Shaping a nanobody against a bacterial SnoaL-like domain-containing protein

Target sequence: MNTLEIANKLVALCKEGKFDEARVLYAPEAVSVEAGGPPGQSREAVGLAAIQAKGEWWTANHEVHSWQVAGPWPHDDRFIVGFKFDVTMKPTKQRFTMEEMALYTVKDGKIVREEFFYSMGQ

Starting nanobody: EVQLVESGGGLVQPGRSLTLSCAASGFPVRSYVMGWYRQAPGKQRELVAAIFRSSINYADSVKGRFTISRDNAKNSIYLQMNSLRPEDTALYYCAALWTLSASDTTYWGQGTQVTVSS

Modelled complex:
């Protein structure tokens, strides 16, 4: 699959709430980069197993009420997707909107990098 | 280096008030879920109050009596505790939680003791 085909399939799966299934599009060595994180800890998750574990932690700690997916915006070997989640954080029972953009890089028909962009406040 | 330092605990009579403070260093409090937890003898640690952006949550047992607040300039959070009861007796902890990505990281303070007794 070329970059646009991967981007369209990713967006289609995410629109259906099939975020775990979308990882079939990922290379085993894919890297995930968060916009922020705890001081002294890497913002990178390296490899599909680490990305899966991150997703499992997030799903275990959040209740998703609704979501929206925007895009894709493709260019060459990369594309951007927008995500908006209405969630409750289970440990604190706080409800908030999480809005982020994701930049994906494609190589040899697989996603090899995802990079998230979001604000935590000023 | 991340640090959370609680202060303001003490011995008070039922019906009185107390203000707890938590000074954070090593990260901006505005970027984290900040919370107060407490642990009474023989009990599990429980959430008392949490603040993130404009969202505030309280445990049912403290609603209407306790108020959490945040001062971004002082990098601190506070817990105003009014109408204190003996069952509020506990070790109170300040906590910071990262919510937007997978992390086993909750930063804890050392705790400040609140004792409510006649």
């Amino acid at each position: 699959m070329n970059t646009l085909e991967i981007a369209n399939k990713l967006v289609a799966l995410c629109k259906e709430g099939k975020f775990d299934e979308a990882r079939v599009l990922y290379a085993p060595e894919a890297v995930s980069v968060e916009a922020g994180g705890p001081p002294g800890q890497s913002r990178e998750a390296v490899g599909l197993a680490a990305i899966q574990a991150k997703g499992e932690w997030w799903t275990a700690n959040h209740e998703v009420h609704s979501w929206q997916v925007a895009g894709p915006w493709p260019h060459d070997d990369r594309f951007i997707v927008g995500f908006k989640f209405d969630v409750t954080m289970k440990p604190t029972k706080q409800r908030f909107t999480m809005e982020e953009m994701a930049l994906y890089t494609v190589k040899d028909g697989k996603i090899v990098r995802e990079e998230f962009f979001y604000s935590m406040g000023q | 280096e991340v640090q959370l330092v609680e202060s303001g605990g003490g011995l008070v009579q039922p019906g009185r008030s107390l203000t707890l403070s938590c000074a954070a260093s090593g990260f901006p409090v505005r970027s984290y879920v900040m919370g107060w937890y407490r642990q009474a003898p023989g009990k599990q640690r429980e959430l008392v109050a949490a603040i993130f952006r404009s969202s505030i949550n309280y445990a049912d047992s403290v609603k209407g009596r306790f108020t959490i607040s945040r001062d971004n300039a002082k990098n601190s959070i506070y817990l105003q505790m009014n109408s204190l009861r003996p069952e509020d007796t506990a070790l109170y902890y300040c906590a910071a939680l990262w919510t937007l990505s997978a992390s086993d990281t909750t930063y804890w303070g050392q705790g400040t003791q609140v004792t409510v007794s006649s």

The site includes a target loop around Pro38, a helix bearing Trp57, the stretch from Met89 to Met98, and the tail around Met120. The binder's CDR1 reaches the tail and Met89, CDR2 lies along Thr92 to Thr97, and CDR3 touches all four regions. Numbering is sequential along each chain and follows no antibody scheme.

All structures and outcomes here are predictions from modelled complexes, not measurements. Each mutant is compared with its parent, the best design so far.

1. Is the V33D mutant predicted to be a stronger binder? Result: no, a weaker one. In CDR1, the binder's Val33 rests against target Met89 and Thr92, and with aspartate there the complex cannot be modelled reliably. A likely reason is the cost of taking a charge out of water and setting it beside methionine. Valine stays.

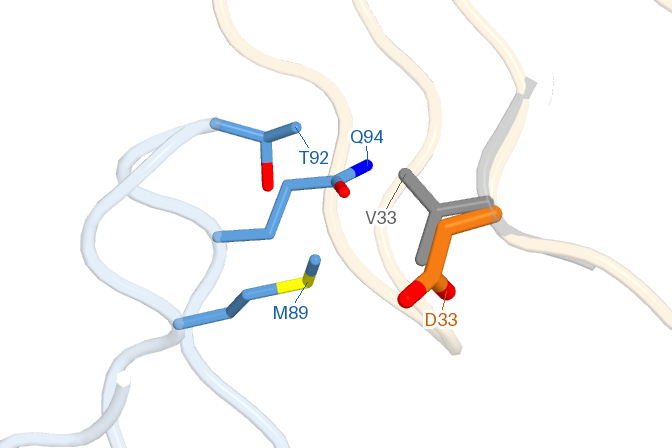
V33D, laid onto the parent's pose, near target Met89, Thr92 and Gln94, with the old side chain gray, the new one orange and target residues blue. Throughout, dashed lines are the polar contacts of just the one model drawn; the description keeps to bonds found in a majority of the models.

2. What is the computed binding outcome of N57D? Result: a reduction. Asn57 in CDR2 hydrogen-bonds to the backbone of target Thr92, while the mutant's placement is uncertain. Aspartate has nearly the same shape but cannot donate a hydrogen bond, and its short side chain may hold the charge too near that backbone.

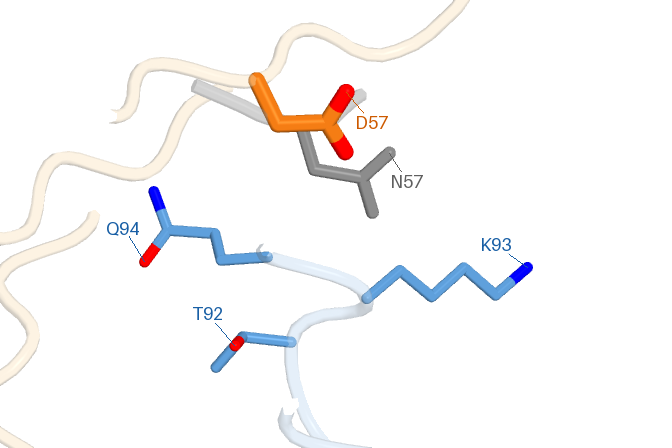
N57D beside target Thr92, Lys93 and Gln94.

3. True or false: S103T weakens predicted binding? Result: false, it hardly shifts. Ser103 in CDR3 touches target Pro38 and bonds through its backbone to target Trp57, whereas threonine only grazes Trp57. Those contacts seem to contribute little, and the parent stands.

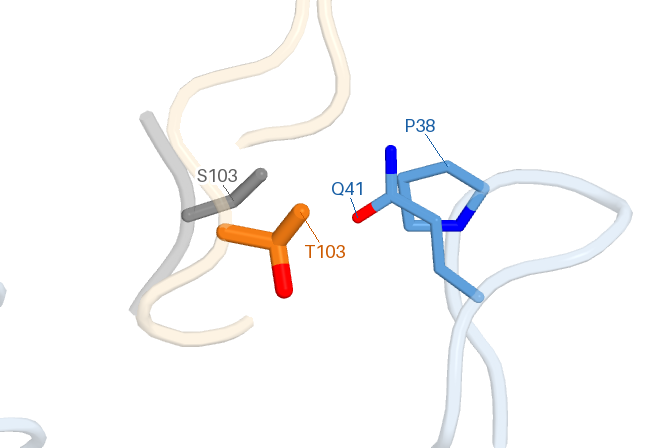
S103T with target Pro38 and Gln41.

4. Does W98M weaken or strengthen the modelled grip? Result: it weakens it greatly. Trp98 in CDR3 lies against target Gly36, Gly37, Pro38 and Met120, and methionine yields no dependable bound arrangement. Glycines leave the backbone exposed, offering a surface that a broad, flat ring probably covers much better than a thin, flexible chain.

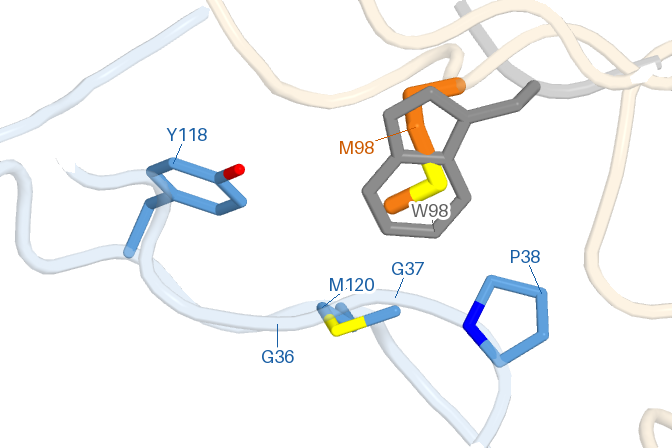
W98M among target Gly36, Gly37, Pro38, Tyr118 and Met120.

5. Does I51V/S101G reduce predicted affinity? Result: no, it leaves it about as it is. Either residue at CDR2 position 51 only brushes target Gln94, and in CDR3 glycine loosens serine's contact with target Glu34. Binder Tyr37 gains a hydrogen bond to the backbone of target Pro91, while CDR3 loses contacts with target His62, Trp57 and Pro39. These changes may offset each other, and neither mutation is kept.

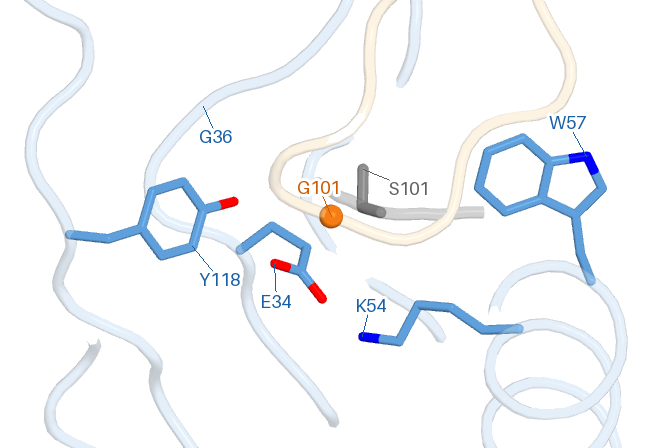
S101G with target Glu34, Gly36, Lys54, Trp57 and Tyr118.

6. Is the F52N mutant expected to bind more strongly? Result: no, more weakly. Phe52 in CDR2 meets target Phe96, one aromatic ring against another, and the mutant cannot be placed with confidence. A small polar amide is presumably a poor partner for that nonpolar surface.

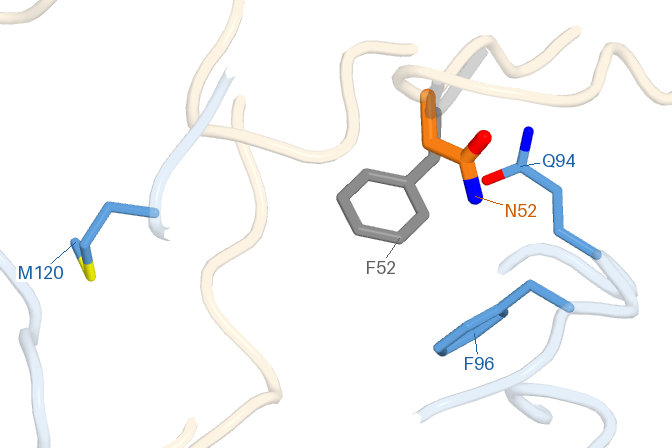
F52N near target Gln94, Phe96 and Met120.

7. What does N57E do to computed binding? Result: no meaningful shift. The binder trades its hydrogen bond to the backbone of target Thr92 for contact with target Lys93. Negative charge alone therefore cannot explain N57D, and glutamate's extra length may let it reach a compensating positive partner. Asn57 stays.

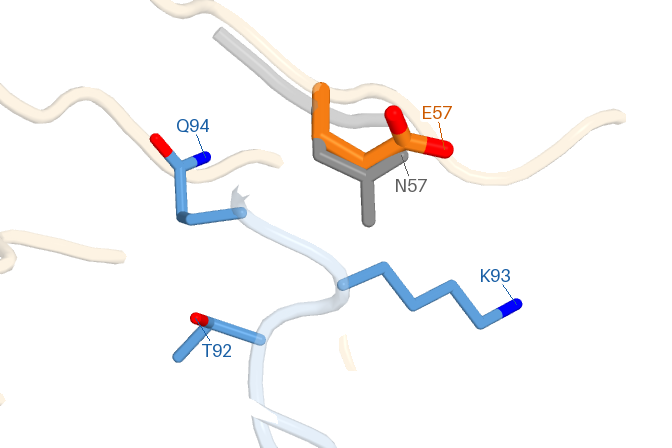
N57E beside target Thr92, Lys93 and Gln94.

8. True or false: V33N makes a weaker binder? Result: false, it is predicted to be stronger. Where valine simply touches target Met89 and Thr92, asparagine hydrogen-bonds to target Thr92 and Gln94. A neutral polar group appears to suit this spot, even though binder Thr99 loses its bonds to target His62 and binder Thr105 leaves target Pro38. This mutant becomes the parent.

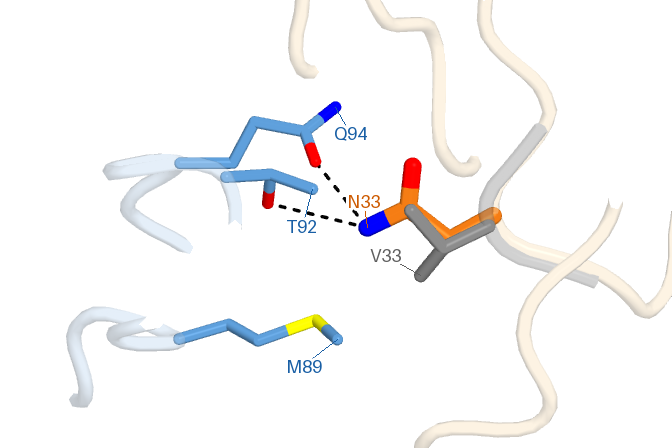
V33N with target Met89, Thr92 and Gln94.

9. Does S55R loosen or tighten the predicted hold on the target? Result: it loosens it sharply. Ser55 in CDR2 bonds through its backbone to target Gln94 and through its hydroxyl to the backbone of target Arg95. With arginine, no reliable complex emerges. Crowding and the missing hydroxyl are plausible causes, perhaps with repulsion from Arg95.

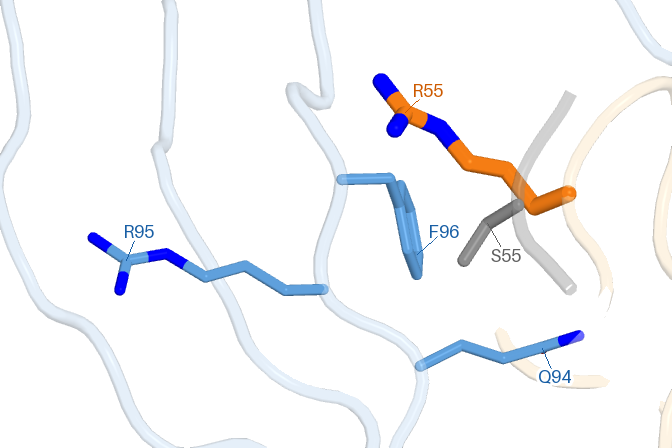
S55R beside target Gln94, Arg95 and Phe96.

10. Does S101H lower the modelled affinity? Result: no, it stays much the same. Histidine keeps serine's contact with target Glu34. Elsewhere, binder Thr105 regains target Pro38, binder Arg53 loses its bond to target Thr97, and binder Ala102 leaves target Trp57. Position 101 seems tolerant of both smaller and larger residues, and the parent is unchanged.

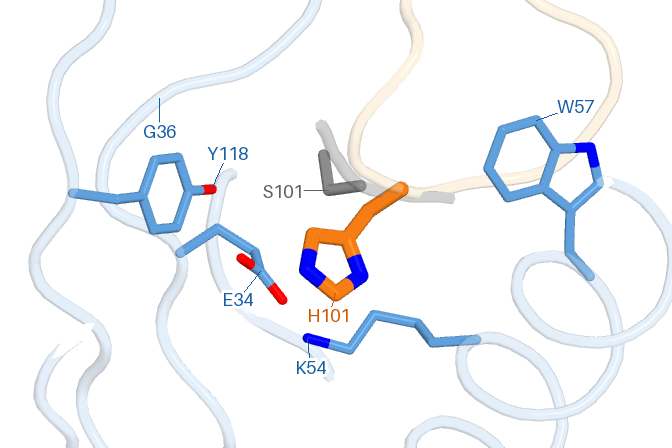
S101H with target Glu34, Gly36, Lys54, Trp57 and Tyr118.

11. Is the S55W mutant a stronger binder? Result: no, it is predicted to be far weaker. Serine's bonds to target Gln94 and Arg95 again give way to an uncertain placement. Tryptophan is uncharged, so bulk or loss of the hydroxyl explains both mutants at this position better than repulsion does.

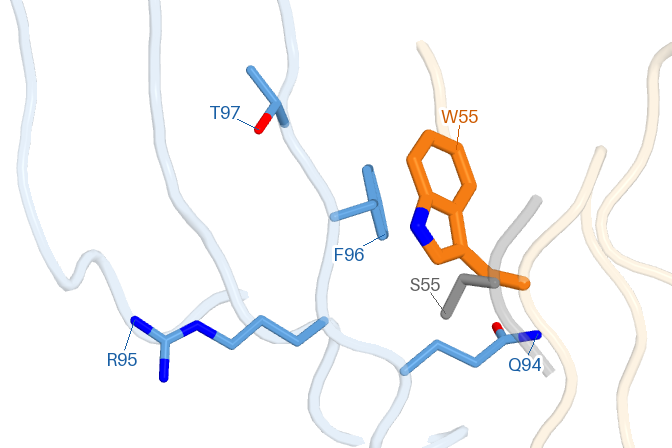
S55W along target Gln94, Arg95, Phe96 and Thr97.

12. What is the predicted binding outcome of N33S/S54G? Result: an improvement. Binder Ser33 keeps the hydrogen bond to target Gln94, gives up the one to Thr92 and touches Met89. CDR2 position 54 makes no lasting target contact before or after, though glycine may ease the loop's turn. Binder Thr99 recovers its bonds to target His62, and binder Asn72 bonds to the backbone of target Gln122. We cannot divide the credit between the mutations, and both enter the new parent.

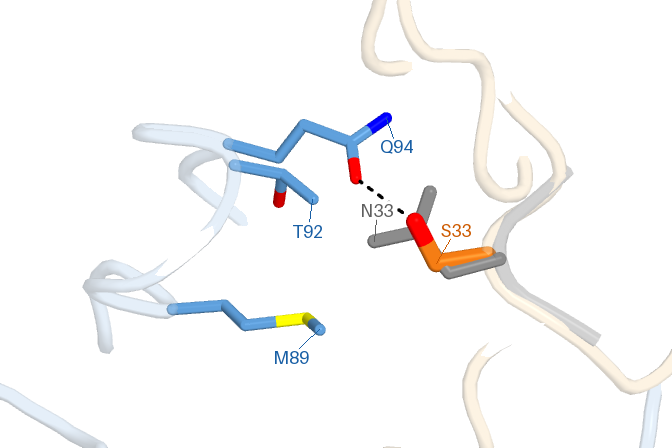
N33S with target Met89, Thr92 and Gln94.

13. True or false: F52Y/N57Q weakens computed binding? Result: true, and by a lot. In CDR2, Tyr52 still meets target Phe96, while Gln57 touches target Gln94 and bonds to the backbone of Arg95 instead of Thr92. Binder Arg30, Ser31 and Ala50 lose interactions with target Gly121, Met120 and Thr92, respectively. This suggests a shift in how the binder sits, which either mutation could cause.

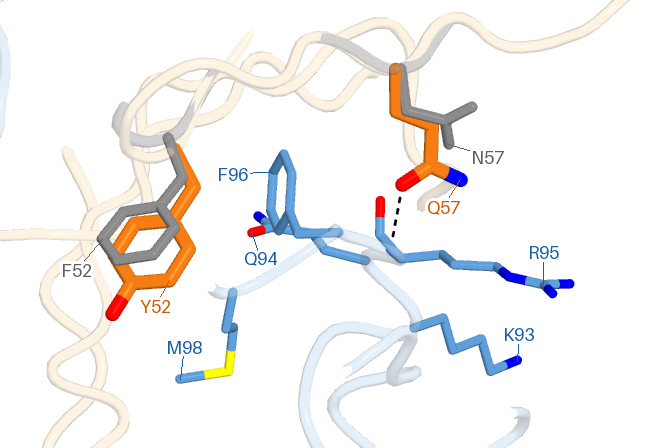
F52Y/N57Q, with the parent laid onto the mutant's pose, near target Lys93, Gln94, Arg95, Phe96 and Met98.

14. Does S33A weaken or strengthen the expected grip? Result: it weakens it. Alanine still touches target Met89 but has no hydroxyl to bond with target Gln94. Binder Asn57 gains target Lys93 and binder Val2 loses target Pro39, but the missing hydrogen bond is the simplest explanation.

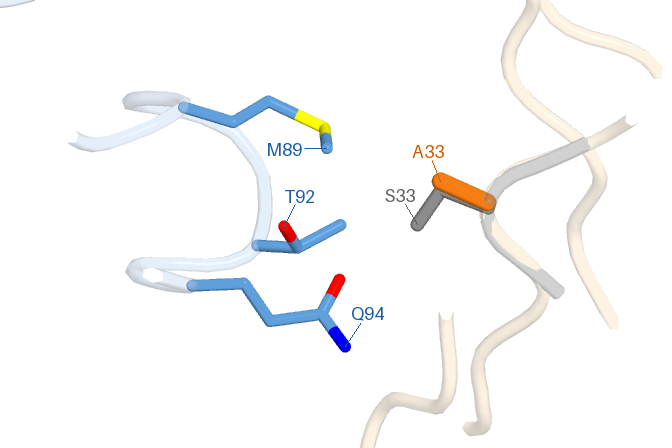
S33A with target Met89, Thr92 and Gln94.

15. Does S33V reduce predicted affinity? Result: yes, greatly. Valine lies against target Met89 and Thr92 without bonding to Gln94. Binder Asn57 again reaches target Lys93, but binder Arg53 and Asn72 lose their bonds to target Thr97 and Gln122. Branched bulk may add to the cost of losing the hydroxyl, and Ser33 stays.

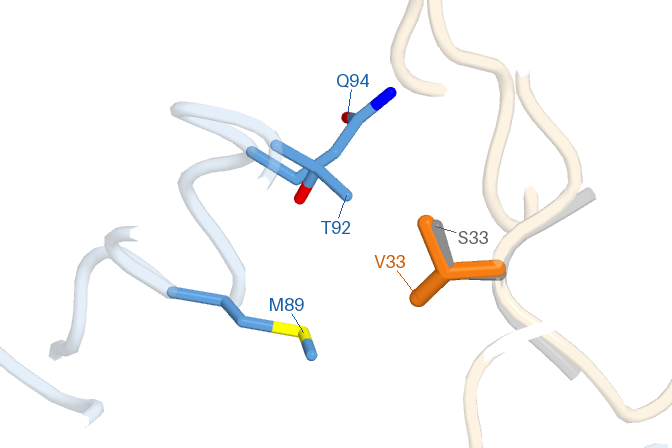
S33V with target Met89, Thr92 and Gln94.

16. Is the R53T mutant modelled as a stronger binder? Result: no, a much weaker one. Arg53 in CDR2 hydrogen-bonds to the backbones of target Thr97 and Ser119, while threonine merely skims target Phe96. Binder Leu100 gains Phe96, but CDR1 loses contacts with the target's tail and binder Leu97 leaves target Met89. Arginine's reach and multiple donors probably let it span a gap that threonine cannot.

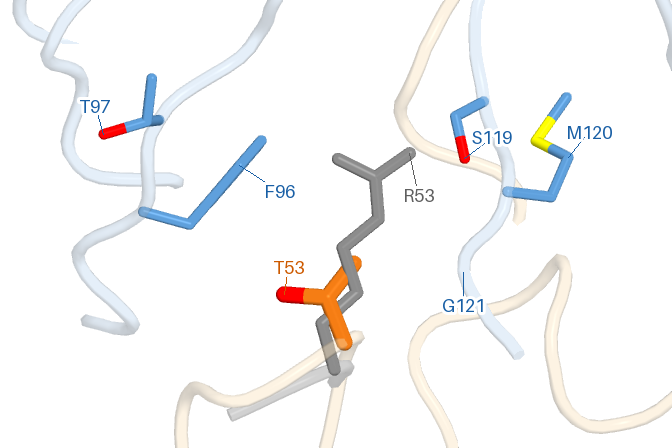
R53T with target Phe96, Thr97, Ser119, Met120 and Gly121.

17. What does T99M do to predicted binding? Result: a large improvement. Thr99 in CDR3 bonds to target His62 through both side chain and backbone, and touches target Met89 and Phe96. Methionine keeps the backbone bond and nestles among target Trp57, Asn61, Met89 and Pro91, apparently filling a largely nonpolar hollow. Binder Phe52, Leu100 and Ala102 gain contacts with target Met89, Phe96 and Gln41, while binder Asn72 and Leu97 let go of target Gln122 and Met89. The mutation is kept.

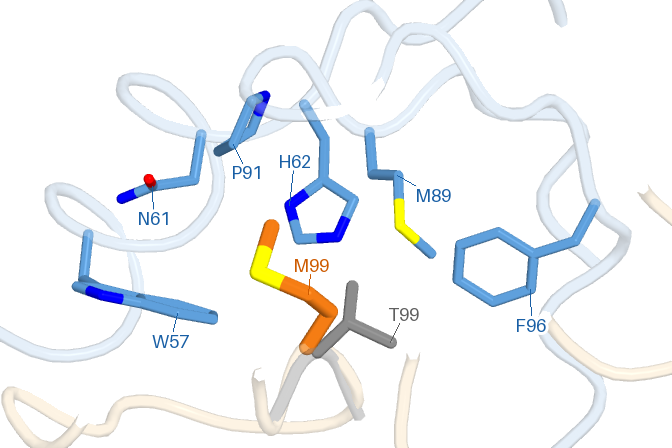
T99M among target Trp57, Asn61, His62, Met89, Pro91 and Phe96.

The best design carries V33S/S54G/T99M. Its interface is modelled with confidence, and it is predicted to bind far better than the start.

Final sequence: EVQLVESGGGLVQPGRSLTLSCAASGFPVRSYSMGWYRQAPGKQRELVAAIFRGSINYADSVKGRFTISRDNAKNSIYLQMNSLRPEDTALYYCAALWMLSASDTTYWGQGTQVTVSS

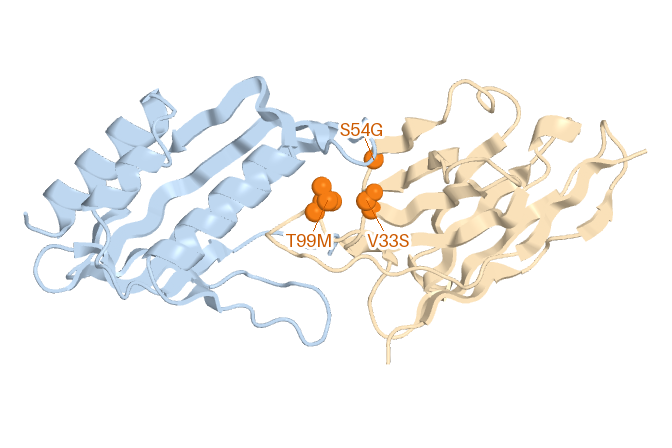
The whole final complex, with the target pale blue, the binder pale orange and side chains that differ from the start as orange spheres.

So what does this target want from a binder? In CDR3, the predictions favor a broad aromatic ring at position 98 against the target's glycine-proline loop, and a long, flexible, nonpolar side chain at 99 between target Trp57 and Met89. At binder position 33 they favor a small, neutral residue that can hydrogen-bond to target Gln94, with serine doing best in the company of binder Gly54. In CDR2 they favor Phe52 against target Phe96, Arg53 reaching the target's backbone, and a compact Ser55.

Binder positions 101 and 103 appear more forgiving, and 57 accepts asparagine or glutamate. The predictions argue against aspartate at 33 or 57, a purely nonpolar residue at 33, bulk at 55, the F52Y/N57Q pair, and smaller replacements for Phe52, Arg53 or Trp98.